# Mutating a minibinder against a peptidase C39-like protein

The target is the peptidase C39-like protein from Roseimicrobium gellanilyticum.

Target sequence: MRRGVRVNSLALAVSLFAFTQCAQKSLGHANVKIPEVSRATQTSPLAFDKPTPIEQQTRHDCGIAALEHAAKLWGVDLSAKLPLELRVQPSSLASLATLAKRHGFEAYVMQAGSEGLDPYKEVNLQLADERPLILLLRFPPSIGGMWSYIRAVQKSPDFHANPSQWQRHFVVLTASSGSHTNGIAQKYTLMDPASGRYRNVGMWWLDLFWRRQDAKYLLIGK

Starting binder sequence: MRKLTDDSKEFMEFLLQFLPEDISKINVEDVESVEELKERLKDYKDDPDLKLAFKMLEEFMKKE

All structures here are predicted, and the binding verdicts are computed from them rather than measured.

## Step 1: E10L

Q: What happens when Glu10, in the binder's first helix, becomes leucine?

A: E10L is predicted to improve binding. Glu10 rests against the target's Val201 and hydrogen-bonds to the backbone of Gly202. Leucine keeps the Val201 contact and loses the bond, and the binder shifts. A nonpolar side chain may suit the neighboring valine better than a carboxylate, which is costly to shield from water. This variant becomes the parent.

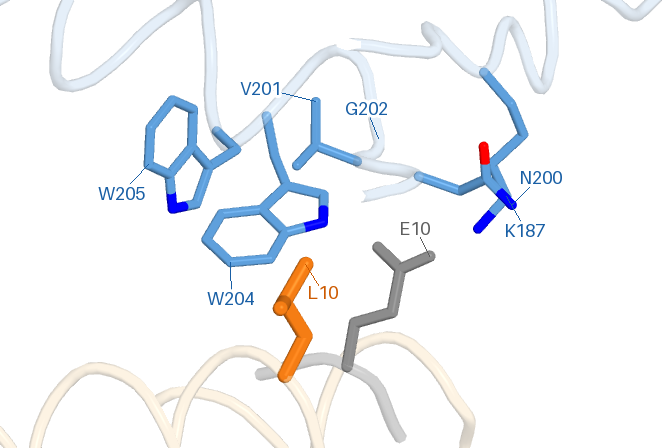
E10L near target Val201, Gly202 and Trp204, with the old side chain gray, the new one orange and target residues blue. Here and below, any dashes link polar atoms that lie close in one sampled model; the discussion ignores those that don't recur across predictions.

## Step 2: D7Y+F60H

Q: How does the binder fare with tyrosine for Asp7 in helix 1 and histidine for Phe60 in helix 4?

A: D7Y+F60H is a far poorer predicted binder. In the parent, Asp7 forms a salt bridge with target Lys187 and a hydrogen bond with target Trp204, and both binder residues lie against that tryptophan. The variant cannot be placed reliably. Losing the charge or making the ring at 60 more polar could each be responsible. The parent stays.

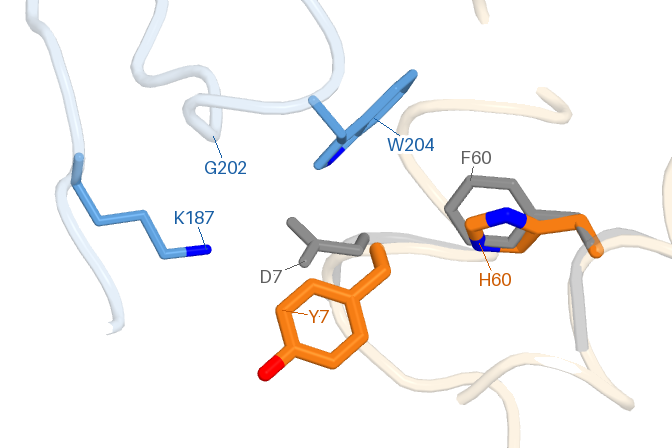
D7Y+F60H laid onto the parent's pose, near target Lys187, Gly202 and Trp204.

## Step 3: L15F+L52Q

Q: What if the binder's Leu15, in helix 1, becomes phenylalanine and Leu52, in helix 4, becomes glutamine?

A: L15F+L52Q is predicted to impair binding severely. Both leucines touch the target's Ile143, with Leu15 also reaching Met146 and Leu52 reaching Trp147. No dependable arrangement emerges for the variant. The larger ring might crowd this hydrophobic patch, or the polar amide might cover it poorly. Neither mutation is kept.

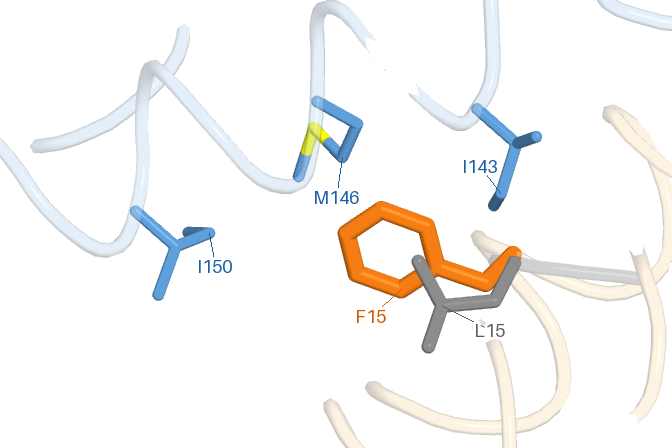
L15F laid onto the parent's pose, beside target Ile143, Met146 and Ile150.

## Step 4: F18W+E21W

Q: What comes of placing tryptophan at both Phe18 in the binder's helix 1 and Glu21 in helix 2?

A: F18W+E21W is predicted to be harmful. Phe18 sits against target Pro141, Ser142, Ile143 and Met146. In a shifted pose, Trp18 keeps these, adds Phe139 and Pro140, and hydrogen-bonds to the Pro140 backbone. Position 21 has no consistent partner before or after. The added contacts do not explain the decline, and neither mutation can be singled out. Both are dropped.

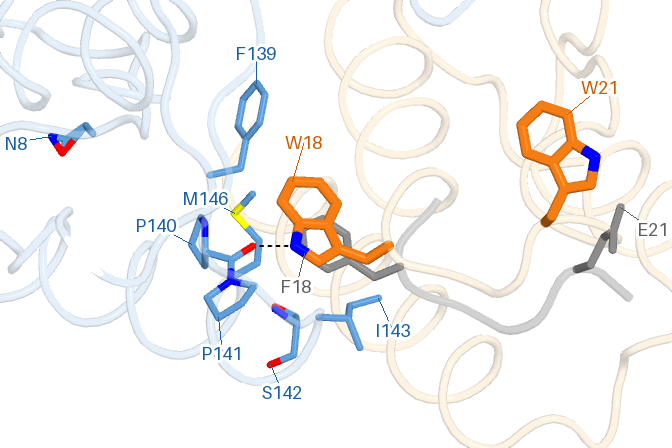
F18W+E21W with target Phe139 through Ile143 and Met146.

## Step 5: D49I

Q: Asp49 lies in the binder's helix 4. What does isoleucine do there?

A: D49I gives a much poorer predicted binder. Asp49 touches the target's Ile143, whereas the variant has no trustworthy placement. Although that neighbor is hydrophobic, the aspartate may help support the binder's helix, or a branched side chain may fit badly. The parent keeps Asp49.

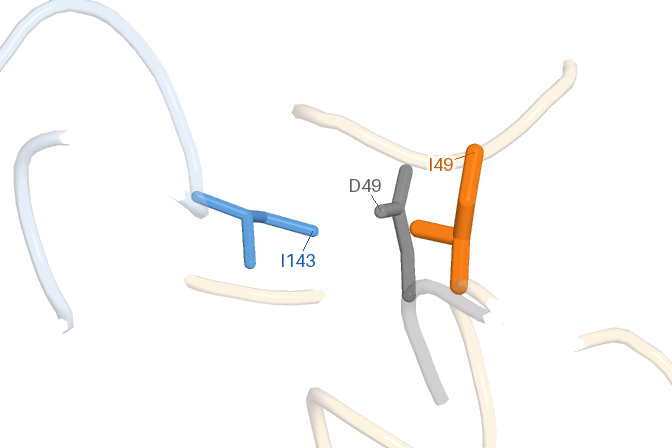
D49I beside target Ile143.

## Step 6: L19M

Q: Does it matter if Leu19, in a binder loop, becomes methionine?

A: L19M is predicted to impair binding. Leu19 makes no lasting contact with the target, and Met19 only grazes the target's Ile143 as the binder moves. The contacts offer little explanation, though leucine may help hold the binder's own shape. The mutation is discarded.

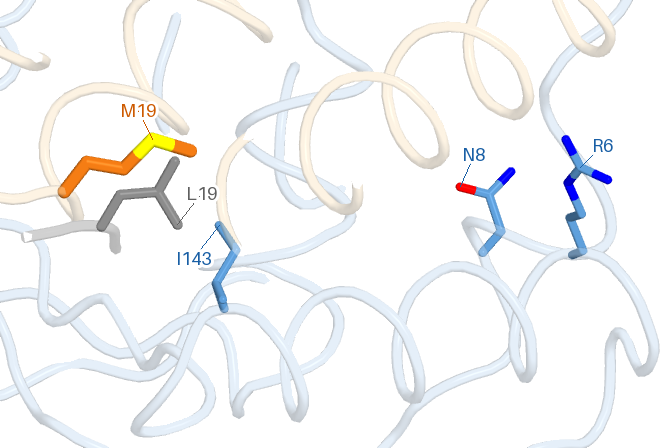
L19M with target Arg6, Asn8 and Ile143.

## Step 7: D7V

Q: What follows when the binder's Asp7 alone changes, this time to valine?

A: D7V is predicted to be very harmful. Valine can supply neither the salt bridge to target Lys187 nor the side-chain hydrogen bond to target Trp204, and the modelled complex becomes uncertain. Together with step 2, this suggests that those polar links anchor helix 1, while the separate effect of F60H remains unknown. Asp7 stays.

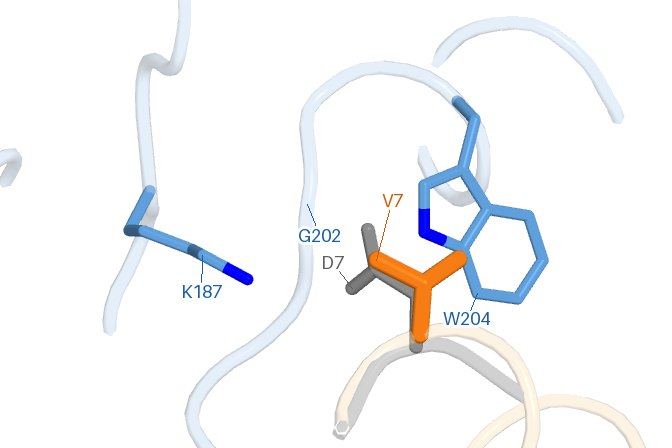
D7V laid onto the parent's pose, near target Lys187, Gly202 and Trp204.

## Step 8: F18Y

Q: What is the effect of adding a hydroxyl to the binder's Phe18?

A: F18Y is a better predicted binder. Tyrosine still meets the target's Ser142, Ile143 and Met146, trades contact with Pro141 for Pro140, and hydrogen-bonds to the Pro140 backbone. Trp18 makes such a bond in the poorer variant of step 4, so the bond alone guarantees nothing. The benefit may come from adding it while keeping a ring of the same size. Tyr18 joins Leu10 in the parent.

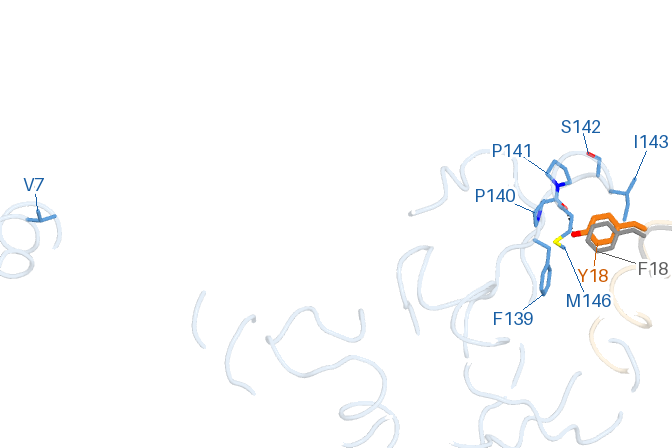
F18Y with target Phe139 through Ile143 and Met146.

## Step 9: L10R

Q: How does arginine compare with leucine at binder position 10?

A: L10R is predicted to impair binding. The binder's Leu10 now lies against target Arg199 and Val201. Arginine loses both and merely brushes target Ser9 in an altered pose. Since leucine outperforms both glutamate and arginine, this spot seems to prefer a nonpolar group to either charge. Leucine is retained.

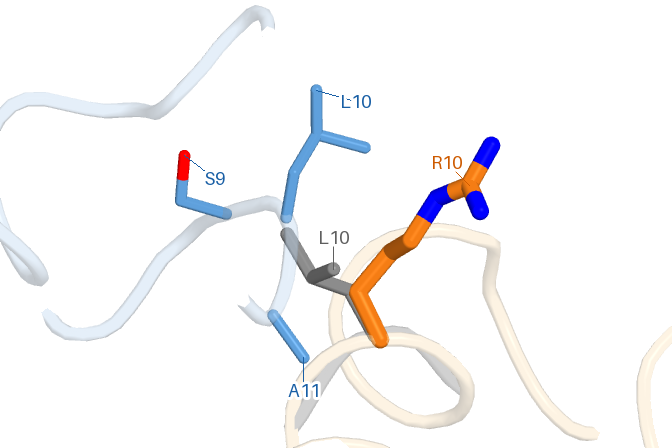
L10R near target Ser9, Leu10 and Ala11, with the parent laid onto the new pose.

## Step 10: E29K

Q: What does reversing the charge of Glu29, in a binder loop, do?

A: E29K makes a poorer predicted binder. Glu29 forms a salt bridge with the target's Arg197, and lysine puts a positive charge beside that arginine instead. As the binder repositions, its Asp7 gains a hydrogen bond to the backbone of target Gly202 and its Met56 reaches target Ile150. These gains apparently fail to offset the change from attraction to repulsion, and Glu29 remains.

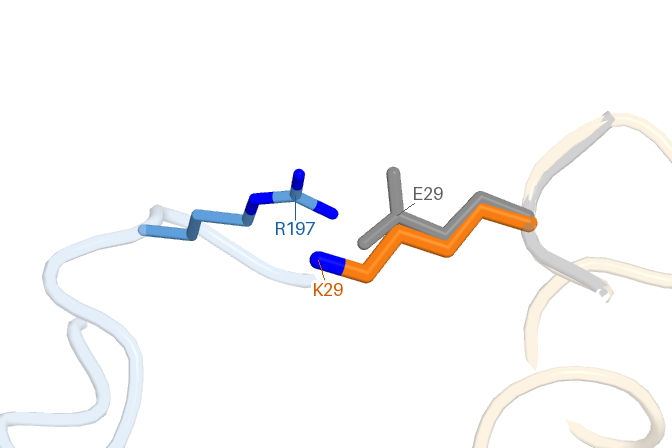
E29K beside target Arg197, with the parent laid onto the new pose.

## Step 11: K55W

Q: Suppose Lys55, in the binder's helix 4, becomes tryptophan. What results?

A: K55W is predicted to be harmful. Both side chains lean on the target's Trp147, so the large ring finds no new partner, and the pose changes. Its bulk may disturb the fit, but the contacts do not settle the cause. The parent is unchanged.

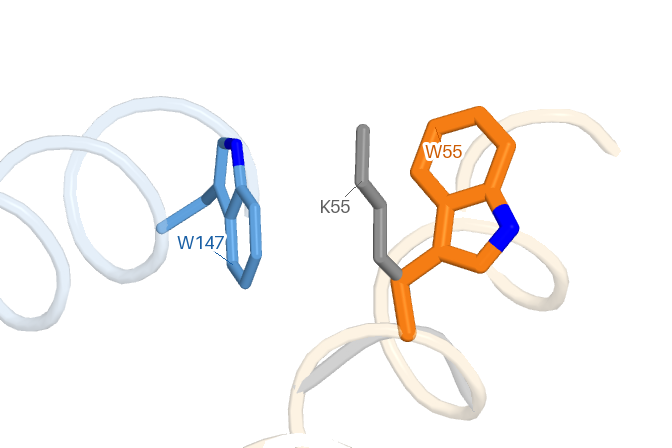
K55W beside target Trp147, with the parent laid onto the new pose.

## Step 12: E59N

Q: One turn along helix 4, how does asparagine do in place of the binder's Glu59?

A: E59N is predicted to be helpful. Like glutamate, asparagine contacts the target's Trp147, and with the binder resettled it also hydrogen-bonds to target Gln154. Its short, neutral amide can both donate and accept hydrogen bonds, which plausibly suits the glutamine. Asn59 is carried forward with Leu10 and Tyr18.

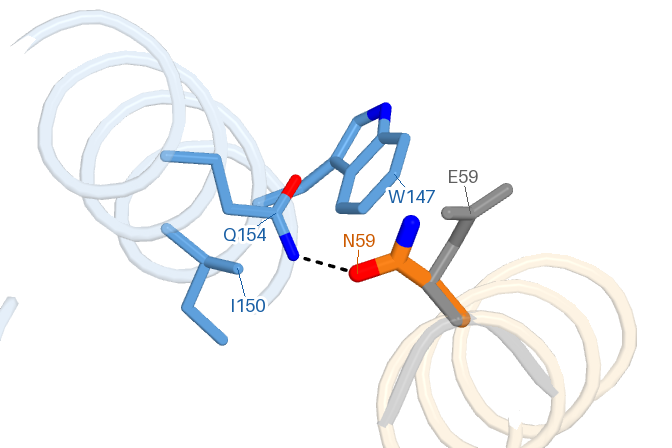
E59N near target Trp147, Ile150 and Gln154, with the parent laid onto the new pose.

## Step 13: E21M

Q: What happens with methionine at Glu21, in the binder's helix 2?

A: E21M is predicted to be harmless, leaving binding about the same. Glu21 only skims the target's Ser9, and Met21 has no regular target contact, though the pose moves. The position appears to be peripheral to the interface. The parent keeps its glutamate.

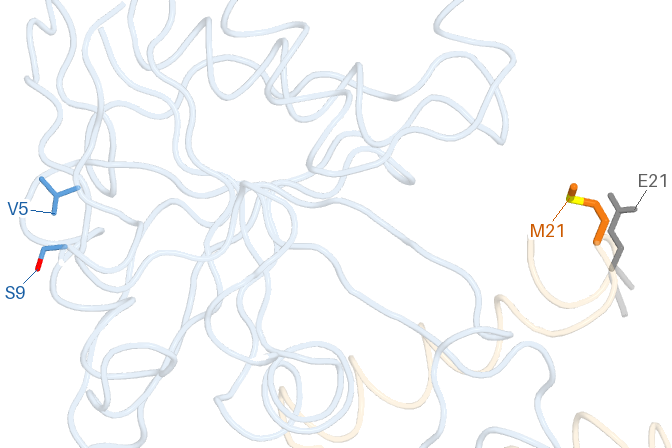
E21M with target Val5 and Ser9.

## Step 14: Y18V

Q: How does the binder respond when Tyr18 becomes valine?

A: Y18V is predicted to impair binding greatly. Tyr18 covers target Pro140 through Ile143 as well as Met146, and bonds to the Pro140 backbone. With valine, no convincing pose is found. Valine lacks both the ring's reach and the hydroxyl, and it is less suited to helices, any of which could contribute. Tyr18 is kept.

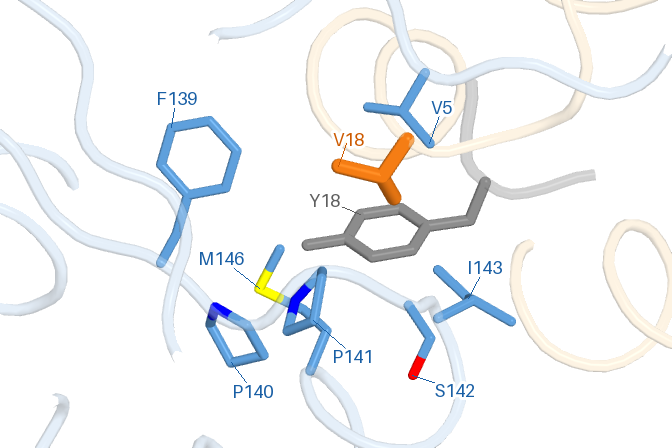
Y18V with target Phe139 through Ile143 and Met146.

## Step 15: N59A

Q: What does trimming the binder's Asn59 to alanine do?

A: N59A is a far poorer predicted binder. The contact with target Trp147 and the hydrogen bond to Gln154 both vanish, leaving only glancing contact with Ile150 and Gln154. In the shifted complex, binder Asp7 bonds to the backbone of target Gly202 and binder Leu10 meets target Arg199, seemingly without compensating. A methyl group is probably too short for this site, and Asn59 stays.

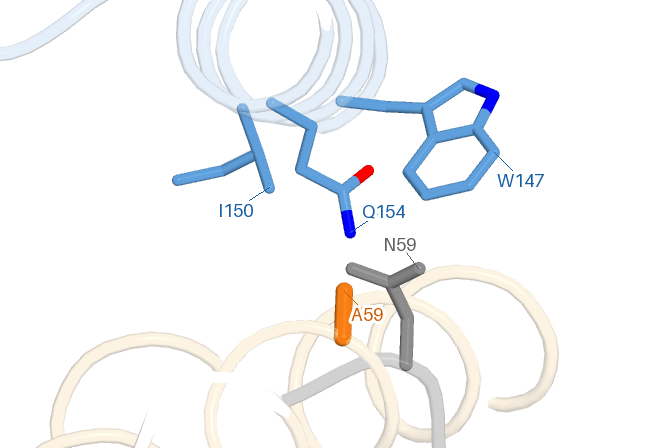
N59A near target Trp147, Ile150 and Gln154.

## Step 16: I26V+K63N

Q: What if the binder's loop residue Ile26 becomes valine while Lys63, in helix 4, becomes asparagine?

A: I26V+K63N is predicted to improve binding. Neither residue at 26 has a persistent target contact, and both residues at 63 make only faint contact with target Gln154. The contacts leave the gain unexplained, and it cannot be assigned to either mutation alone. Both are adopted.

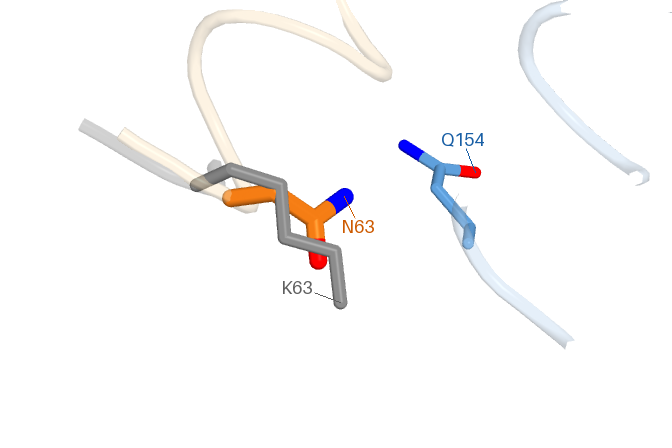
K63N beside target Gln154.

## The resulting design

The best design carries E10L+F18Y+I26V+E59N+K63N. It is a far better predicted binder than the starting sequence, and its interface is modelled with confidence.

Final sequence: MRKLTDDSKLFMEFLLQYLPEDISKVNVEDVESVEELKERLKDYKDDPDLKLAFKMLENFMKNE

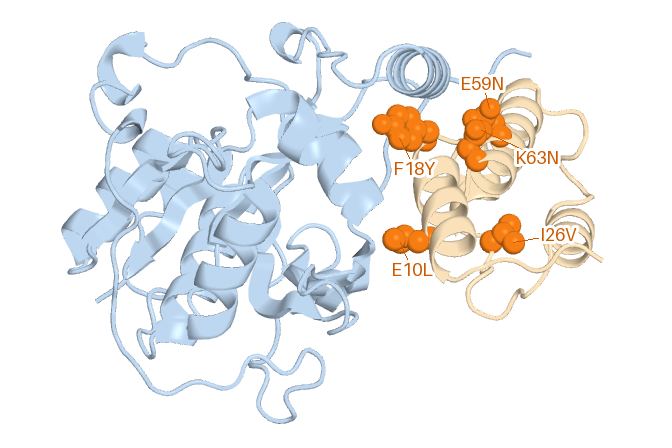
The whole final complex, with the target pale blue, the binder pale orange and side chains that differ from the start as orange spheres.

## What this target wants from a binder

The predictions favor a hydrophobic face built from helices 1 and 4. Binder Leu52 and Met56 cover target Ile143 and Trp147, binder Phe11 and Phe60 meet target Trp204, and binder Phe14 lies among target Leu10, Phe139, Met146 and Phe209. None of these binder positions is mutated alone, so their importance is inferred mainly from the structures.

Single mutations give firmer guidance. At binder position 10, the models prefer leucine to a charged residue beside target Val201. At 18 they prefer tyrosine, which combines aromatic packing with a bond to the backbone of target Pro140. They also favor matched polar partners: Asp7 for target Lys187 and Trp204, Glu29 for target Arg197, and Asn59 for target Gln154. Val26 and Asn63 are supported only as a pair.

The predictions argue against valine at 7 or 18, alanine at 59 and a positive charge facing target Arg197. They also discourage adding hydrophobic bulk merely because a hydrophobic target residue is close, as D49I and K55W show, and L19M warns that even a residue with no steady target contact can matter.